# Fitting a minibinder to adenylate kinase

Our target was a bacterial adenylate kinase, with this sequence: MKNIKRIAVIGNAGSGKSTLTRQLHNILKLPVYHLDKYYWKPGWVPVDPLEYSQLHDMLCERDEWIMDGMNLRLLLTRIDAADMIIFLDIPRYKCLWRVIKRTLMNYGKERLDSPAGCPEGFSFAFLKFLKWVWKFKKYYKPRIYNYLKIEQDFQDKMREQNDFQPKEFYVLRSQKEIDEFLKTLKS

The binder, 67 residues long, started out like this: MSKDYSEKYNSLSPEQKEKVLDKLEPKYLDKLIELFEKEGFSDFESLEFLYKFQEDFAQEIDEVLNE

Backbone model:
Amino acid sequence: MKNIKRIAVIGNAGSGKSTLTRQLHNILKLPVYHLDKYYWKPGWVPVDPLEYSQLHDMLCERDEWIMDGMNLRLLLTRIDAADMIIFLDIPRYKCLWRVIKRTLMNYGKERLDSPAGCPEGFSFAFLKFLKWVWKFKKYYKPRIYNYLKIEQDFQDKMREQNDFQPKEFYVLRSQKEIDEFLKTLKS
Amino acid sequence: MSKDYSEKYNSLSPEQKEKVLDKLEPKYLDKLIELFEKEGFSDFESLEFLYKFQEDFAQEIDEVLNE
Repeated sequence: MKNIKRIAVIGNAGSGKSTLTRQLHNILKLPVYHLDKYYWKPGWVPVDPLEYSQLHDMLCERDEWIMDGMNLRLLLTRIDAADMIIFLDIPRYKCLWRVIKRTLMNYGKERLDSPAGCPEGFSFAFLKFLKWVWKFKKYYKPRIYNYLKIEQDFQDKMREQNDFQPKEFYVLRSQKEIDEFLKTLKS
Repeated sequence: MSKDYSEKYNSLSPEQKEKVLDKLEPKYLDKLIELFEKEGFSDFESLEFLYKFQEDFAQEIDEVLNE
């Protein structure tokens, strides 16, 4: 890709953000920042919101990055800073089962945190997270599309400016579309 | 039901684990969706779902181990 240095990868849990991010790194050799890694302290304790916001903004100022993450409150900062924005708009039923499957494939690694034992990877907290995954379509997806439209409209307005720097926008809705997108990067 | 199902499951290969989970998907995905579409599902409904899931999870583990 001709001068792409900053890529924002966004999507629901279970949409394949981390996989795509690794593939982009292997192709483009840009440094990767998995935003969930910075948001959570050990034991699933969230970092202070101000501290997280400051770290997030500092990372966005770097020259090169691929950020995968879904913090919607800070998303506009990433969109503004990025050269390319990729939204993985994968059907929610696929996201839901992929999250369940991934969690249960790793069952036992997190068993020390599960006092109930039954099912040890399938707690009340996990059900609430799965509900969030299902409700993403109602509560998060429309806001993401609105943010993308705002930035696309801004790009359209500014296209005639002498110092215009175009951004690339991709909404990928299936593994086939993801695979086709990746082929365009390799050519 | 043995309390050892955690150890039995973790003894399975990744392929065997996938097989257990693939058999549970058609049974439990729709049940989860129904639960999430309810307004204000209760702790009792959550516990009932978890107990039924565990029972079938254990059964599928045993079936894979006996193949």

Let's begin with the site, a mostly helical stretch of the target. It offered aromatic and aliphatic side chains, including L96, W97, L104, M105, Y107, F122, F124, L127 and W134, interspersed with the lysines K101, K131 and K135. The binder met it with three helices and a loop.

Nothing here was measured: every structure and every effect on binding was predicted. A script chose swaps in the binder, and each candidate was compared with the best so far, which I'll call the working design.

## 1. K17S and F36W

The first candidate carried K17S and F36W, both in helix 2. K17 had rested against target M105, while F36 sat among target L96, L130, K131 and W134. In predicted binding, the advantage went to the working design by a wide margin.

S17 hardly reached target M105. W36 kept the old ring's neighbours, but the binder shifted position. Perhaps the larger ring crowded the site, though this pair alone couldn't assign the blame.

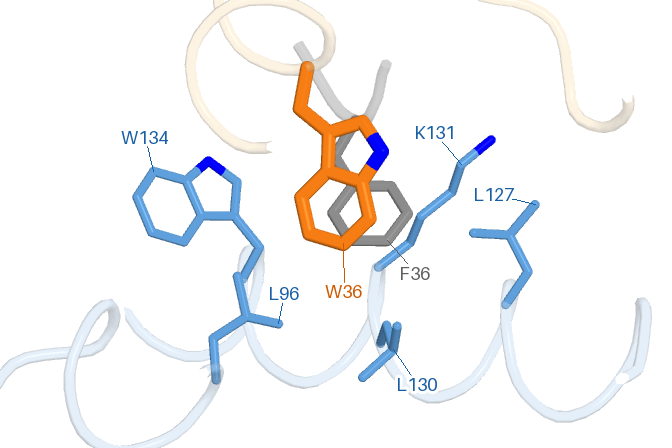
F36W is shown with the old side chain in gray, the new one in orange, and target L96, L127, L130, K131 and W134 in blue. These views use one predicted model apiece and draw its polar contacts as dashes; the text counts only contacts that most of the models share.

## 2. F36W

Next came F36W alone, replacing the phenylalanine that touched target L96, L130, K131 and W134. This binder was predicted to fall far short of the working design.

The tryptophan added target L127 to its neighbours, but the binder moved again, and its distant Y9 lost a hydrogen bond to the backbone of target L104. So F36W sufficed for a large loss, probably because the bulkier ring fitted only by displacing the binder.

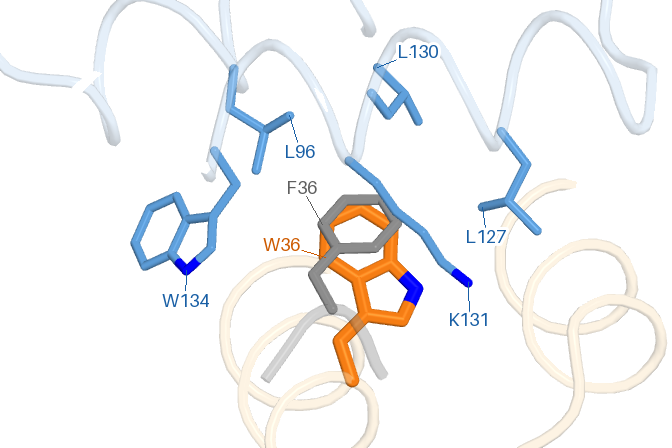
F36W is shown among target L96, L127, L130, K131 and W134.

## 3. L24M

Now take L24M, at a helix 2 leucine that only grazed target W97. Grafting it onto the working design left the predicted grip about the same.

Methionine did settle against target W97, but the cost of ordering a flexible chain may have offset that contact. The leucine stayed.

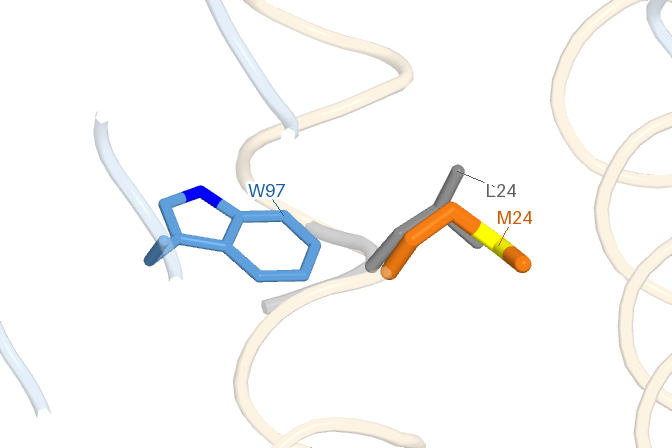
L24M is shown beside target W97.

## 4. F41Y

F41Y added a hydroxyl to a loop residue that leaned on target K131. The result was a gain in predicted affinity, and this became the working design.

Tyrosine leaned on the same lysine, so the contacts didn't explain the gain. A polar tip may simply have suited the surroundings of a charged side chain.

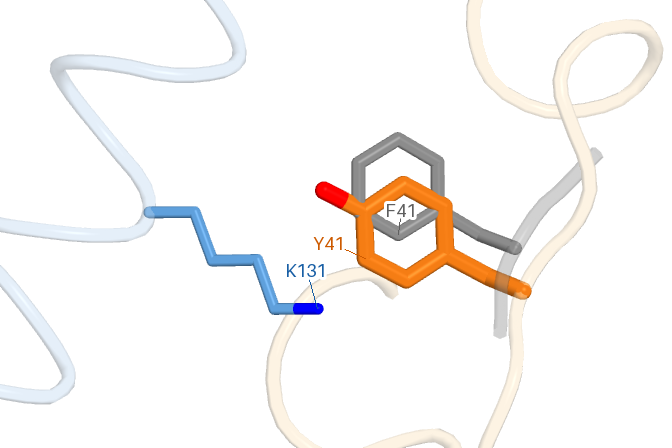
F41Y is shown beside target K131.

## 5. L21F and E25Q

Back in helix 2, L21F came with E25Q. L21 had nestled against target K101, L104 and M105, and E25 against target W97. Relative to the working design, the pair seemed to disfavor the modelled complex.

F21 reached target W97 as well, and Q25 hydrogen-bonded to it. Elsewhere, though, binder L29, E37 and L50 lost packing against target W97, W134 and S123, respectively. The local gains may have cost the wider fit.

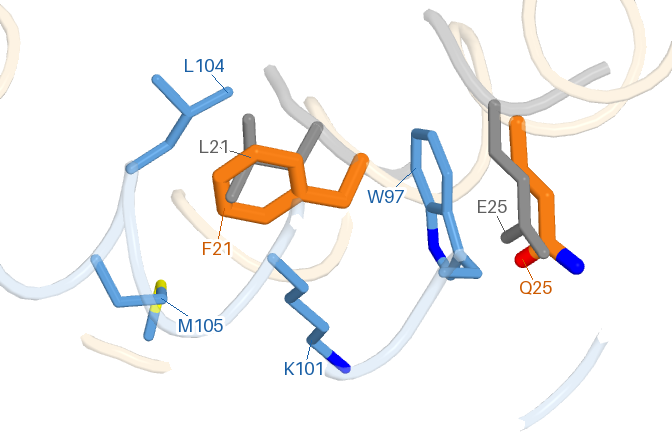
L21F and E25Q are shown with target W97, K101, L104 and M105.

## 6. Y28I and E37K

This candidate combined Y28I and E37K, also in helix 2. Y28 had no lasting contact with the target. E37 formed a salt bridge with target R92, and both touched and hydrogen-bonded to target W134. On predicted binding, the advantage went to the candidate, and both swaps were carried forward.

I28 now lay against target W97, while K37 gave up the polar links but stayed against target W134. Binder E25 gained a hydrogen bond to target W97, and binder F36 and L47 picked up target L96 and F124, respectively. Better hydrophobic packing was a plausible cause, but neither swap was tested alone.

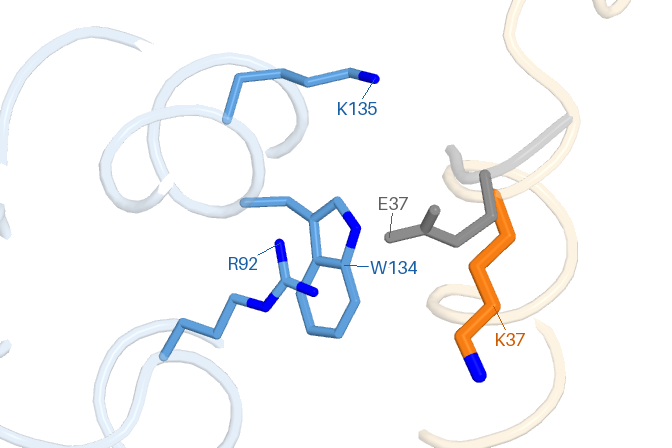
E37K is shown with target R92, W134 and K135.

## 7. N10D and K37Y

Then came N10D and K37Y. N10, in helix 1, had just brushed target Y107, and K37 lay along target W134. The binder carrying both underperformed the working design in computed binding.

D10 and Y37 made much the same contacts as their predecessors, leaving the loss unexplained. Both swaps made the binder more negative, so we can't assume that a lysine-rich site rewards that.

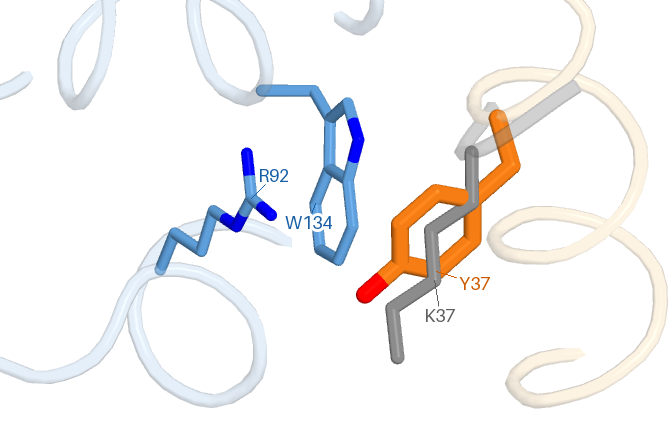
K37Y is shown with target R92 and W134.

## 8. S6A and L21F

Here S6A was paired with L21F. S6, in helix 1, had hydrogen-bonded to target Y107, and L21 touched target K101, L104 and M105. Putting both into the working design loosened its predicted grip.

A6 touched target Y107 without the bond, and F21 kept the leucine's partners. Binder F57 gained target Y107, but binder Y9, K17 and F36 lost packing against target L104, M105 and L96, respectively. The larger ring may have nudged them away.

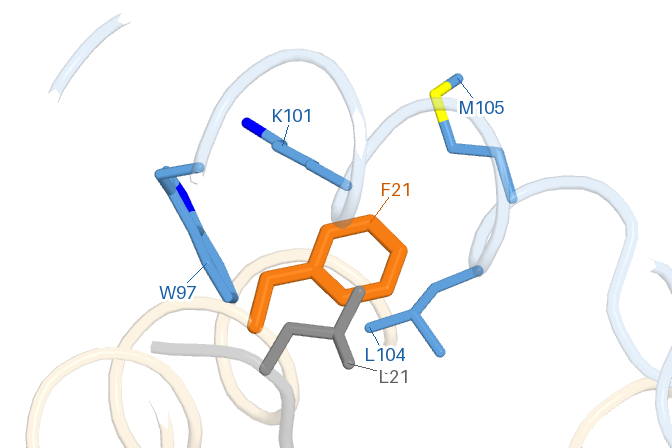
L21F is shown with target W97, K101, L104 and M105.

## 9. L21F and E25Q in a new background

L21F and E25Q returned, now alongside I28 and K37. L21 still met target K101, L104 and M105, and E25 now hydrogen-bonded to target W97 as well as touching it. The outcome was a loss of predicted affinity.

Both new residues preserved those contacts. Binder K17 moved away from the like charge of target K109, but also from target M105, and binder Y9 lost its packing against target L104. That echo of candidate 8 cast suspicion on the shared phenylalanine.

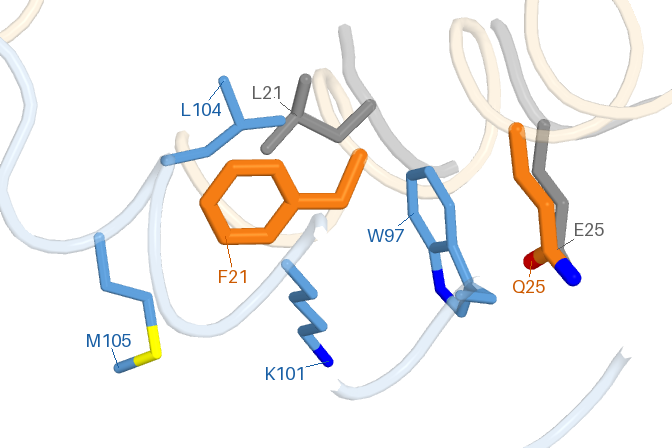
L21F and E25Q are shown against target W97, K101, L104 and M105.

## 10. L21F and L24M

What about L21F with L24M? L21 sat against target K101, L104 and M105, while L24 skimmed target W97 and L104. Compared with the working design, this pair was predicted to strongly disfavor complex formation.

F21 kept the same partners, and M24 scarcely met target W97. Binder K17, I28 and F36 came away from target M105, W97 and L96, respectively. L24M had been neutral in an earlier background, so these swaps, a helical turn apart, may have interfered with each other.

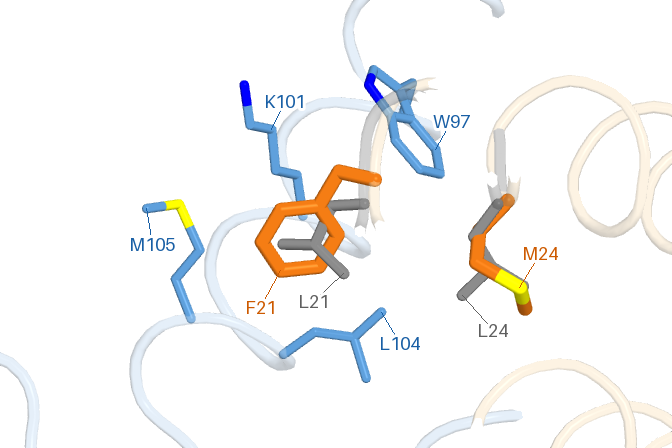
L21F and L24M are shown with target W97, K101, L104 and M105.

## 11. S46M and F49M

Over in helix 3, the swaps were S46M and F49M. S46 had touched target F124, and F49 target L127. The predicted binding comparison went to the working design.

M46 stretched across target F124, L127 and K128, but M49 found no stable partner, and binder E25 lost its hydrogen bond to target W97. The extra reach at one position perhaps couldn't repay the loss of a ring at the other.

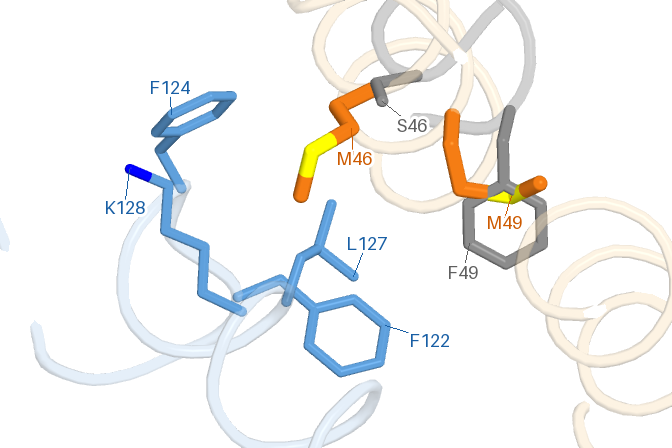
S46M and F49M are shown with target F122, F124, L127 and K128.

## 12. L29R and E39Y

L29R and E39Y came next. L29, in helix 2, had rested on target L96, and E39, in the loop, formed a salt bridge with target K135. This binder performed far below the working design in predicted binding.

Neither new residue held on to the target. Arginine was probably a poor partner for a leucine, and tyrosine couldn't supply the negative charge, but their shares of the loss remained unknown.

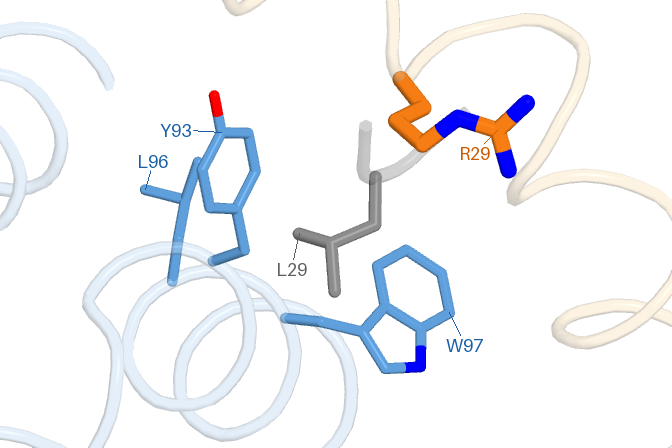
L29R is shown with target Y93, L96 and W97.

## 13. S6A

Now we had S6A alone, removing the hydroxyl that bonded to target Y107. Adding it to the working design left the modelled grip essentially unchanged, and the serine stayed.

Alanine rested against that tyrosine instead, so the hydrogen bond appeared dispensable. This also pointed to L21F as the likely trouble in candidate 8.

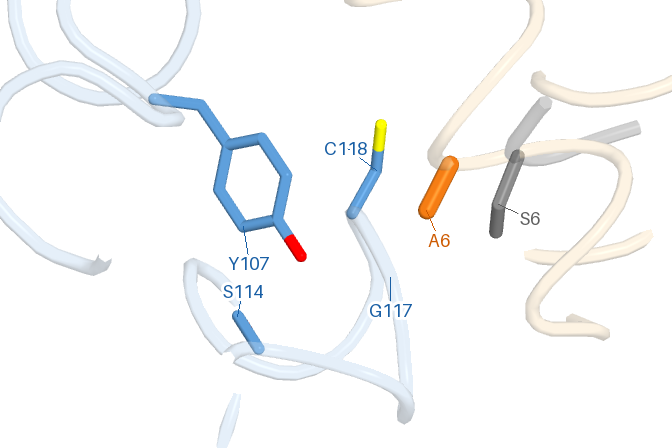
S6A is shown with target Y107, S114, G117 and C118.

## 14. Y9D and N10Y

Y9D and N10Y changed neighbours in helix 1. Y9 had lain against target L104 and Y107 and hydrogen-bonded to that leucine's backbone, while N10 made only glancing contact with target Y107. The pair brought a large loss in predicted affinity.

The binder could no longer be placed reliably, so there were no new contacts to read. My suspicion fell on putting a small, charged aspartate where a ring had covered hydrophobic surface, though Y9D wasn't isolated.

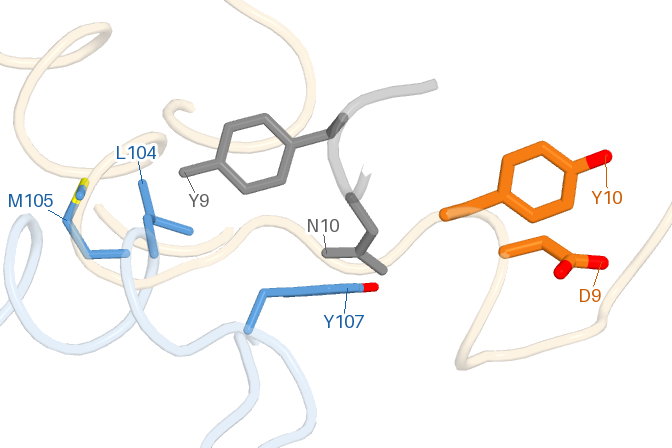
Y9D and N10Y are laid onto the earlier design's pose, beside target L104, M105 and Y107.

## 15. E25Y

E25Y replaced the helix 2 glutamate that touched and hydrogen-bonded to target W97. Relative to the working design, it seemed to make the computed complex less favorable.

Y25 met target W97 and I100 and bonded to the backbone of target Y93. But binder I28 lost target W97, and binder L29 and F36 both lost target L96. The ring probably made its contacts at their expense.

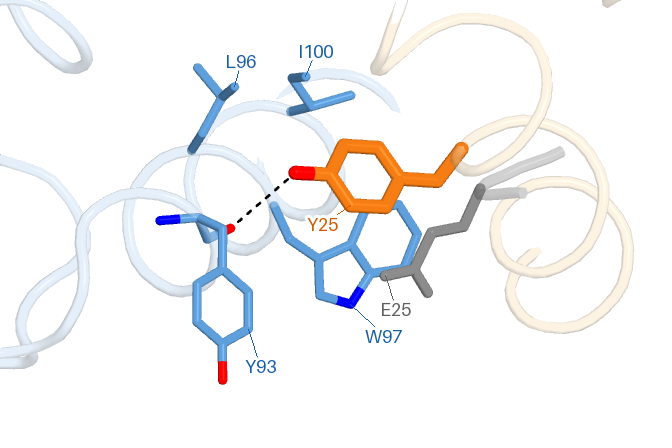
E25Y is shown with target Y93, L96, W97 and I100.

## What the predictions favored

The best design overall was candidate 6: MSKDYSEKYNSLSPEQKEKVLDKLEPKILDKLIELFKKEGYSDFESLEFLYKFQEDFAQEIDEVLNE

It carried Y28I, E37K and F41Y, had a confidently modelled interface, and was predicted to bind far better than the start.

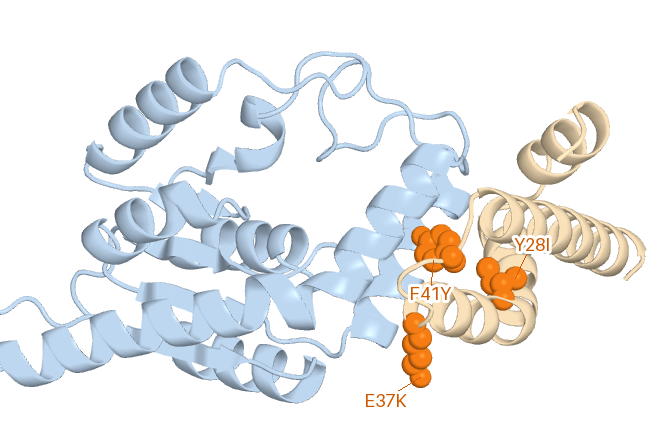
The whole final complex is shown with the target in pale blue, the binder in pale orange, and the side chains that differ from the start as orange spheres.

So what did this target want? The predictions favored hydrophobic side chains of the right size along binder helix 2: leucine at 21 against target L104 and M105, leucine at 29 against target L96, and phenylalanine at 36 between target L96 and W134. Isoleucine at 28 and lysine at 37, facing the target's W97 and W134, were favored as a pair.

Around that core, they favored binder tyrosines at 41, beside target K131, and at 9, beside target L104 and Y107. They also favored keeping binder E25 at target W97, binder E39 at target K135, and binder F49 at target L127. The evidence for positions 9, 21, 29, 39 and 49 came only from paired swaps. Alanine at 6 and methionine at 24 were each tolerated alone.

The predictions argued against charge at binder positions 9 and 29, and against extra bulk in helix 2: tryptophan at 36, tyrosine at 25 and, most likely, phenylalanine at 21. Those rings kept or added contacts of their own while others fell away, so judge a swap by what happens across the whole interface.